Design review of a nanobody against a Baekduia winged helix-turn-helix protein

The starting design was a nanobody that sat against a mostly helical surface of its target, a winged helix-turn-helix domain-containing protein from Baekduia. No experiment stands behind what follows: structures and binding outcomes alike were computed.

Target: MKDLLNSHRRDTRMGEHEDVWSGPGSMLDPDFLSALGHPARLQALVLFEQRPASARELAALVDLSPSATLYHVRKLRDAGLIEQVDSRQRRAFVERVWRTSTTGWADVERMLTDVAARTP

Starting design: QVQLVESGGGSVQAGGSLRLSCAASGVTDDFLVMGWFRQAPGKQREFVAAIMIVIDRIYYADSVKGRFTITRDNAKNTMYLQMDSLKPEDTAVYYCNAMRVPDESTAENYWGQGTQVTVSS

Folding the sequences together gives this model.
Amino acid sequence: MKDLLNSHRRDTRMGEHEDVWSGPGSMLDPDFLSALGHPARLQALVLFEQRPASARELAALVDLSPSATLYHVRKLRDAGLIEQVDSRQRRAFVERVWRTSTTGWADVERMLTDVAARTP
Amino acid sequence: QVQLVESGGGSVQAGGSLRLSCAASGVTDDFLVMGWFRQAPGKQREFVAAIMIVIDRIYYADSVKGRFTITRDNAKNTMYLQMDSLKPEDTAVYYCNAMRVPDESTAENYWGQGTQVTVSS
């Protein structure tokens, strides 16, 4: 799960970009930027920061289908922006419980404050 | 075709206040973040303040916390920077910035032309 933040060894698939960071927490990592590019995922980050929640609980709050919600949760997980903190046994399956990663918010703040990432 | 136009710069004595404006035109409803950067003579451009648009999350550089306030007026597509208790080290050209990440692929950054702020002791 944490390996997504260490994807700096892979070439990025950016079409147009001015600077490419190397190393963990790069703001130009396609998975990180992609995860920030959707309003539902930004809203999910705020929700999962306020309290741990499952994908099902998120779906109910943002009025999305279960499949759309799972897609967004996977995008956030793969970018390292959320982490699993618990699980709940249900009859037929294990329900995962998510929280927004403190490392993920630090990476967002670095993106917002880094002139090199925002230079033409 | 996004354009950002700053205004409100000027000269003020230390301890004074200024309010900068950044008017955005074009397609502006999908910005991830808007913010302010500044560049003093002979120095590198540095971060001042930013606001994430969808979630209203605000960040300030440590050097301006408690003195500067960023706000937005959605009806006018305008962002503001209220600068209080100004110090000579705040002297710089201030730049408005906006960023979007269309189609989850490529970040696009837009910059204004800058507005000069001069704080005399």

Residues are numbered sequentially along each chain, not by an antibody scheme. The binder's CDR2 loop, from Met52 to Tyr59, covered a largely hydrophobic target patch that included Leu42, Val46, Trp105 and Leu112. CDR1 lay alongside, CDR3 reached target Leu33, Ser34 and Lys75, and framework aromatics rested on the target's C-terminal stretch.

The first candidate combined V101I and A107P in CDR3. Binder Val101 had rested on target Leu33, while Ala107 had no regular partner. With these swaps, the complex was predicted to form about as readily as before. Ile101 reached target Leu36 as well as Leu33, and Pro107 also met Leu33, but the added contact brought no evident gain. The starting design remained the current lead.

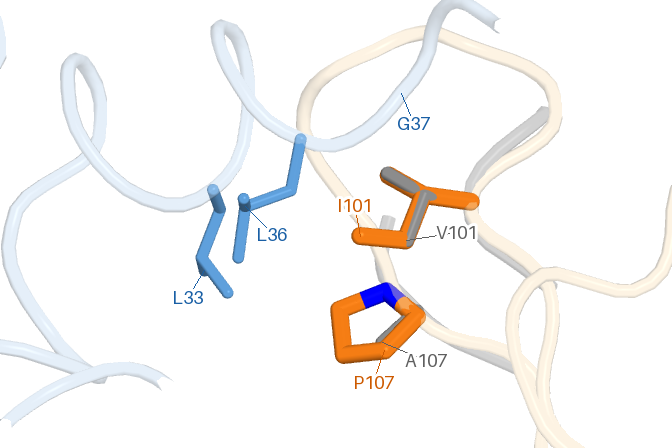
V101I and A107P near target Leu33, Leu36 and Gly37, with old side chains gray, new ones orange and target residues blue. Dashes in these pictures mark polar contacts in a single prediction; the text follows the consensus of the predictions, so the two can differ.

N97D and E104L came next. Binder Asn97 had hydrogen-bonded to target Arg118, and Glu104 had made a hydrogen bond to target Ser34 and a salt bridge to Lys75. The change hurt predicted binding badly. The candidate could not be placed reliably on the target. Leucine cannot make glutamate's polar interactions, which may explain part of the loss.

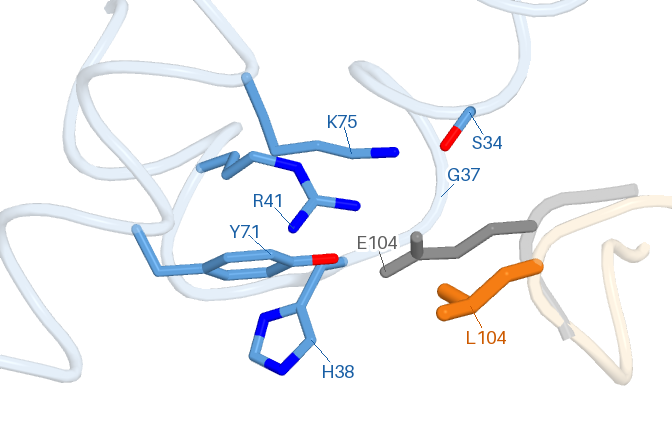
E104L, laid onto the earlier design's pose, near target Ser34 and Lys75.

R57N was paired with T106V. Binder Arg57 had formed a salt bridge with target Glu49 and lain against Trp105, whereas Thr106 made no lasting contact. Modelled affinity fell steeply, and no dependable pose emerged. Asparagine is short and uncharged, so losing the salt bridge was a plausible cause.

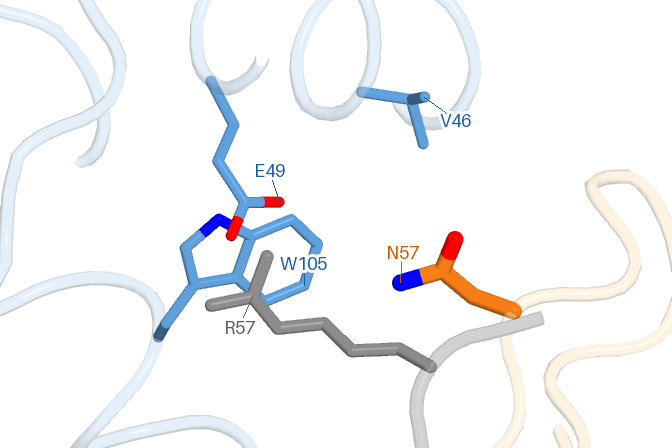
R57N near target Val46, Glu49 and Trp105.

Another candidate joined I55W to T106H. Binder Ile55 had nestled among target Leu42, Val46 and Trp105. The calculation suggested much poorer binding and left the geometry uncertain. Tryptophan may have been too bulky for that site, although an effect of replacing Thr106 could not be excluded.

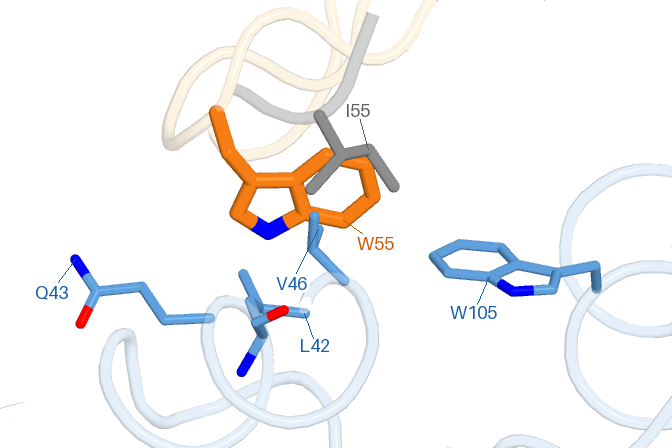
I55W among target Leu42, Gln43, Val46 and Trp105.

I55L and R57H together altered two binder residues that leaned on target Trp105. This variant was predicted to engage the target far less strongly than the current lead did, and its placement was unresolved. Histidine, shorter than arginine and mostly neutral, probably could not keep the bridge to target Glu49. Leucine's different branching may have added to the cost.

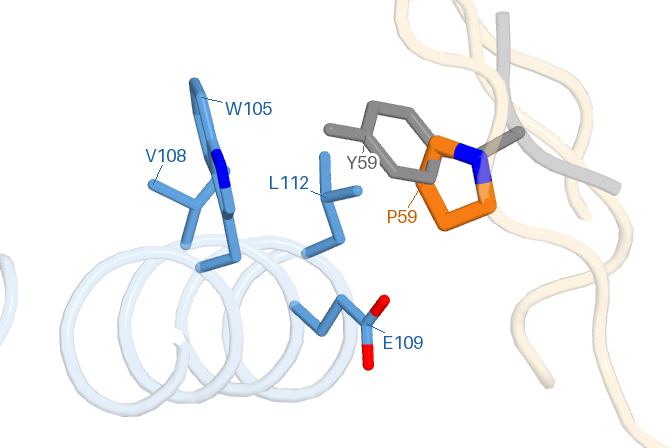
Y59P near target Trp105, Val108, Glu109 and Leu112, from the separate candidate described next.

Y59P and A107K replaced binder Tyr59, which had lain on target Glu109 and Leu112, and the unengaged Ala107. Relative to the current lead, this candidate was expected to bind far worse. Its contacts could not be established. Proline removes both the aromatic ring and a backbone hydrogen-bond donor, so it may have disturbed the binder's strand as well as the interface.

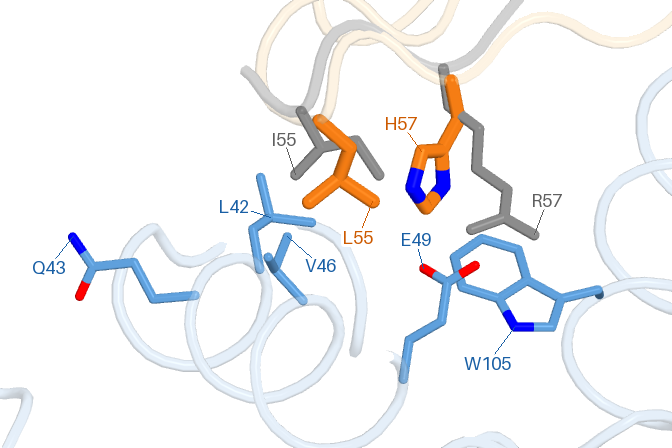
I55L and R57H, from the preceding candidate, near target Leu42, Val46, Glu49 and Trp105.

G35N changed a binder glycine with no consistent target contact, while E104R reversed the charge facing target Lys75. The complex was predicted to form much less readily, with no trustworthy arrangement. Arginine was probably repelled by this basic part of the target, and a side chain at position 35 could also have crowded the binder's fold.

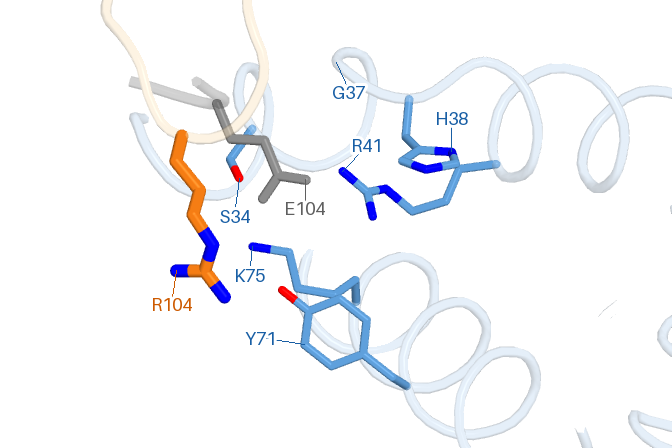
E104R near target Ser34, Arg41 and Lys75.

E104D shortened the binder side chain that met target Ser34 and Lys75, and A107S added a hydroxyl nearby. The change was roughly neutral for predicted binding. Asp104 lost target Ser34 but kept the Lys75 salt bridge, and Ser107 only grazed target Leu33. In this pose, the charge seemed to matter more than the hydrogen bond.

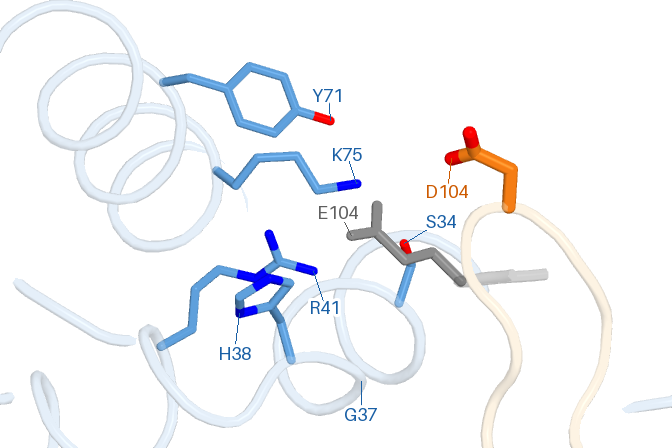
E104D near target Ser34 and Lys75.

N97Y and E104Y put tyrosines in place of the binder's polar links to target Arg118, Ser34 and Lys75. Computed affinity fell. Tyr97 settled on target Val115, while Tyr104 lay against target Gly37 and His38 and made a backbone hydrogen bond to Ser34. The new packing apparently did not repay the lost polar links, including the salt bridge.

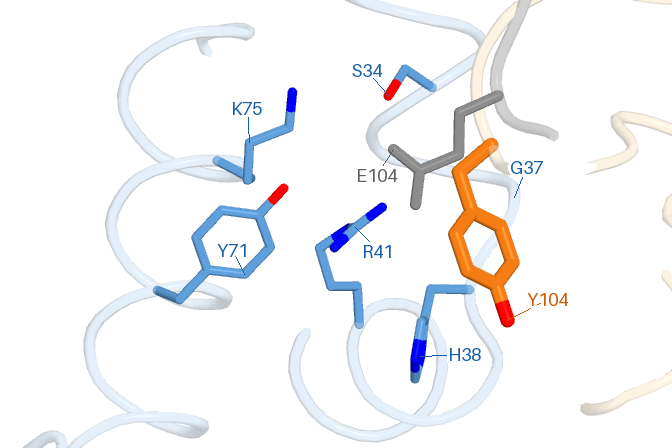
E104Y near target Ser34, Gly37, His38 and Lys75.

N97Y appeared again with V54E, where binder Val54 had touched target Pro39 and Leu42. The calculation suggested essentially unchanged binding. Glu54 kept both contacts and hydrogen-bonded to target Gln43, Tyr97 again met target Val115, and binder Val101 lost target Leu33. This hinted that E104Y had been the costlier swap in the previous pair. The starting design was still the current lead.

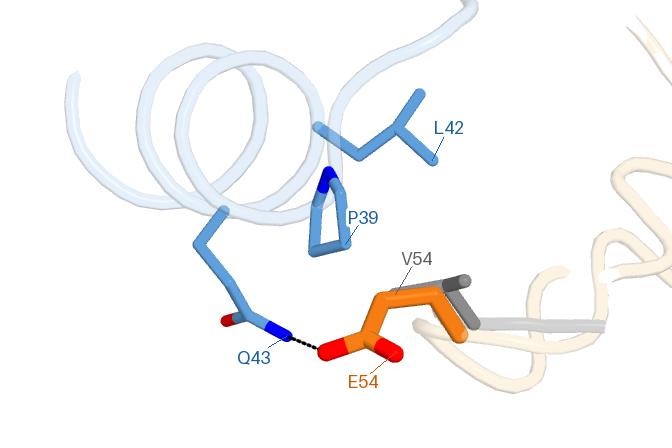
V54E near target Pro39, Leu42 and Gln43.

L32F and N109Q followed. Binder Leu32 had contacted target Leu36 and Leu42, and Asn109 had rested on target Arg118. In the model, this variant engaged the target more strongly than the current lead did, and replaced it. The pose shifted: Phe32 lay over target Leu36 and Gly37, and Gln109 made a backbone-to-backbone hydrogen bond with target Glu18. Binder Tyr59 gained a hydrogen bond to the backbone of target Trp105, while binder Val33 eased away from target Leu112. A flat ring may suit the helix surface that glycine leaves open, but neither swap was tested alone.

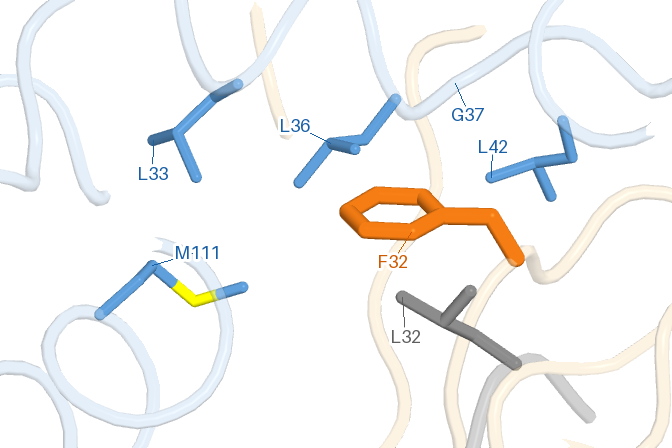
L32F near target Leu36, Gly37 and Leu42.

On that background came V54A and Y110F. Binder Val54 now touched target Pro39 and Gln43, and Tyr110 touched target His17. The pair was predicted to bind better and was carried forward. Ala54 kept only target Pro39, and Phe110 had no stable partner, but binder Met52 gained target Leu42 and binder Ile55 gained target Gln43. A smaller residue at 54 may have let its neighbours settle closer.

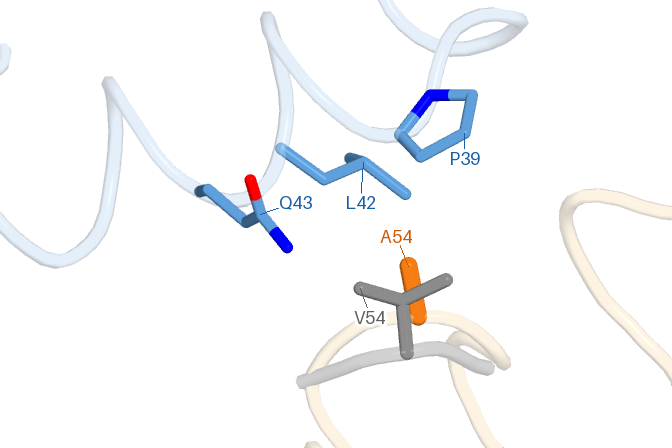
V54A near target Pro39, Leu42 and Gln43.

A54L was then combined with E104D. Binder Ala54 sat on target Pro39, and Glu104 by now bridged to target Arg41 and Lys75 and hydrogen-bonded to Tyr71. The complex was predicted to form less readily. Leu54 still met target Pro39, but the contacts just gained by binder Met52 and Ile55 disappeared. Asp104 kept target Arg41 and Tyr71 while losing Lys75. Either added bulk at 54 or shorter reach at 104 could have been responsible.

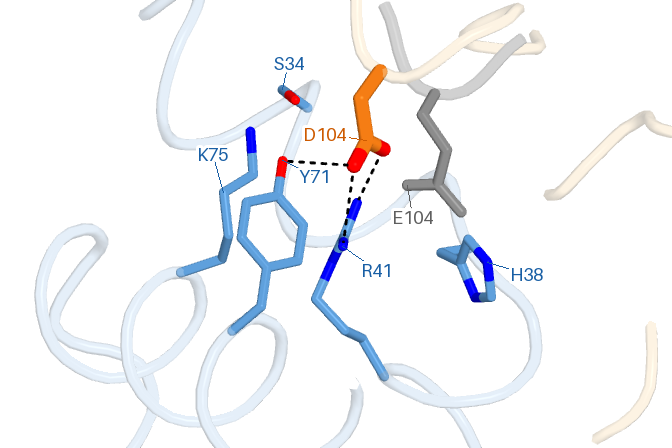
E104D near target Arg41, Tyr71 and Lys75.

A54P and I55V altered the adjacent binder residues covering target Pro39, Leu42, Gln43, Val46 and Trp105. The change was about neutral for modelled binding, so the current lead stood. Pro54 stayed on target Pro39, and Val55 gave up only target Trp105. Compact side chains seemed acceptable here, perhaps helped by valine branching as isoleucine does.

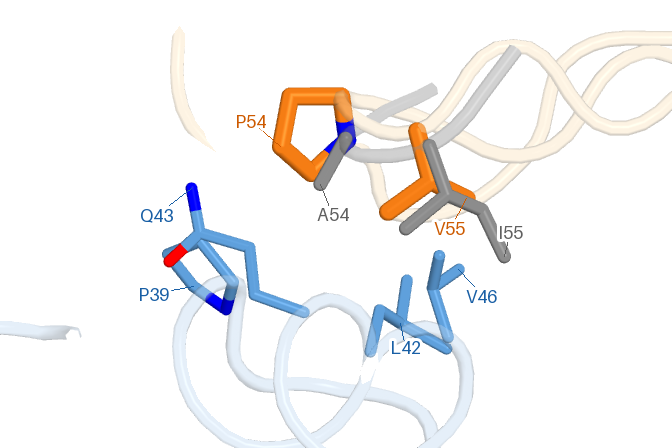
I55V and A54P near target Pro39, Leu42, Gln43 and Val46, with the old binder laid onto the new pose.

F32L and V33E changed CDR1, where Phe32 covered target Leu36 and Gly37 and Val33 just brushed target Leu112. Predicted affinity fell sharply. The binder shifted, with Leu32 on target Leu42 and Glu33 against target Leu112, forming a salt bridge to Arg118. Framework contacts rearranged, and binder Tyr59 lost its hydrogen bond. Removing the ring and placing a charge against leucine probably outweighed the new bridge.

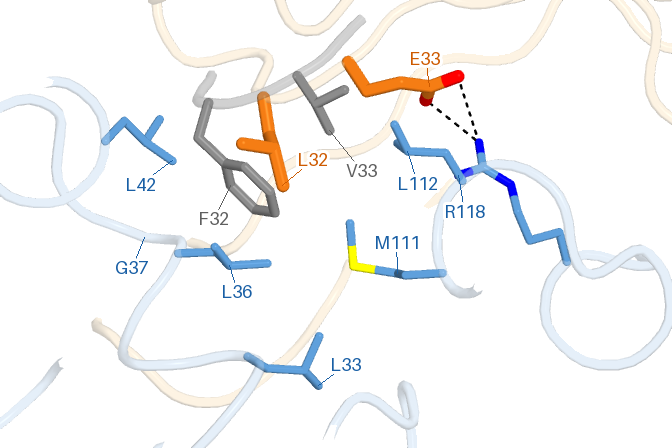
F32L and V33E near target Leu36, Gly37, Leu42, Leu112 and Arg118.

A54K came with Y59H. Binder Ala54 touched target Pro39, while Tyr59 bonded to the backbone of target Trp105 and lay on Val108, Glu109 and Leu112. The variant was computed to engage less strongly than the current lead did. His59 kept those neighbours and hydrogen-bonded to target Glu109, and Lys54 reached target Leu42. As with Leu54, however, binder Met52 lost target Leu42 and binder Ile55 lost target Gln43, again suggesting crowding.

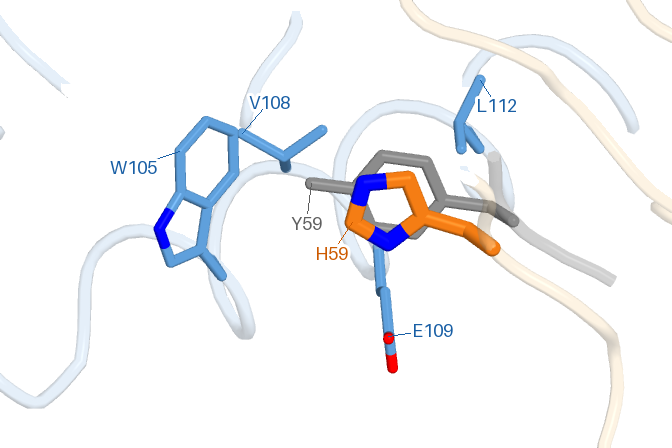
Y59H near target Trp105, Val108, Glu109 and Leu112.

Y59F removed the hydroxyl from that same tyrosine, and V101A trimmed a binder residue then touching target Ser34 and Gly37. The candidate was predicted to bind better and became the current lead. In a shifted pose, Phe59 lay against target Trp105, Val108, Glu109 and Leu112, and binder Ala101 and Met99 met target Leu33. Binder Glu104 lost its salt bridges, while binder Asp103 bridged to target Arg41 and hydrogen-bonded to Tyr71. The hydroxyl appeared dispensable, though the gain could have come from either swap.

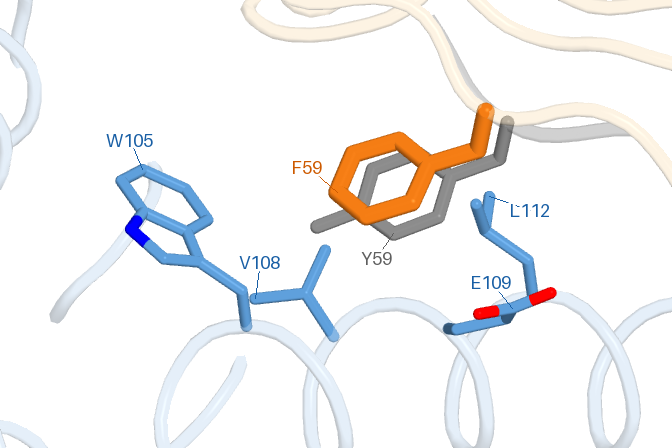
Y59F near target Trp105, Val108, Glu109 and Leu112.

That candidate was the best overall. It carried L32F, V54A, Y59F, V101A, N109Q and Y110F, had a confidently modelled interface, and was predicted to bind far better than the start.

Final design: QVQLVESGGGSVQAGGSLRLSCAASGVTDDFFVMGWFRQAPGKQREFVAAIMIAIDRIFYADSVKGRFTITRDNAKNTMYLQMDSLKPEDTAVYYCNAMRAPDESTAEQFWGQGTQVTVSS

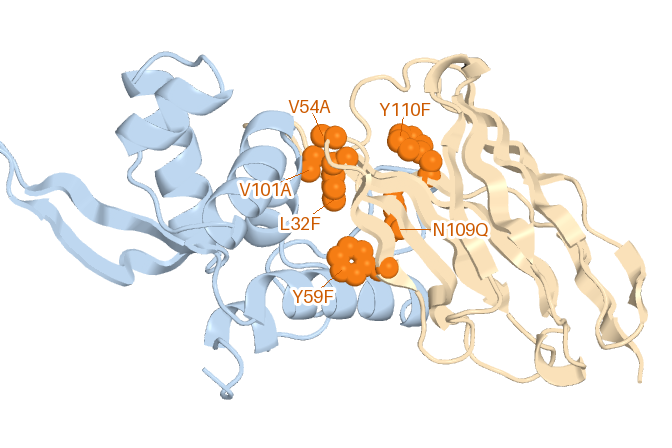
The whole final complex, with the target pale blue, the binder pale orange and side chains that differ from the start as orange spheres.

The predictions favored a hydrophobic centre with charged partners at its edges, though every preference was inferred from paired swaps. On the binder, that meant phenylalanine at 32 over target Leu36 and Gly37, a compact residue at 54 against target Pro39, isoleucine or valine at 55, and phenylalanine at 59 along the target helix from Trp105 to Leu112. Binder Met52, Met99, a small Ala101 and the framework aromatics Phe37, Phe47 and Trp111 completed the main packing. At the edges, the predictions favored binder Arg57 opposite target Glu49, and an acidic binder residue at 103 or 104 facing target Arg41 or Lys75. They disfavored candidates that removed Arg57 or the acid at 104, or that carried glutamate at 33, leucine or lysine at 54, tryptophan at 55 or proline at 59.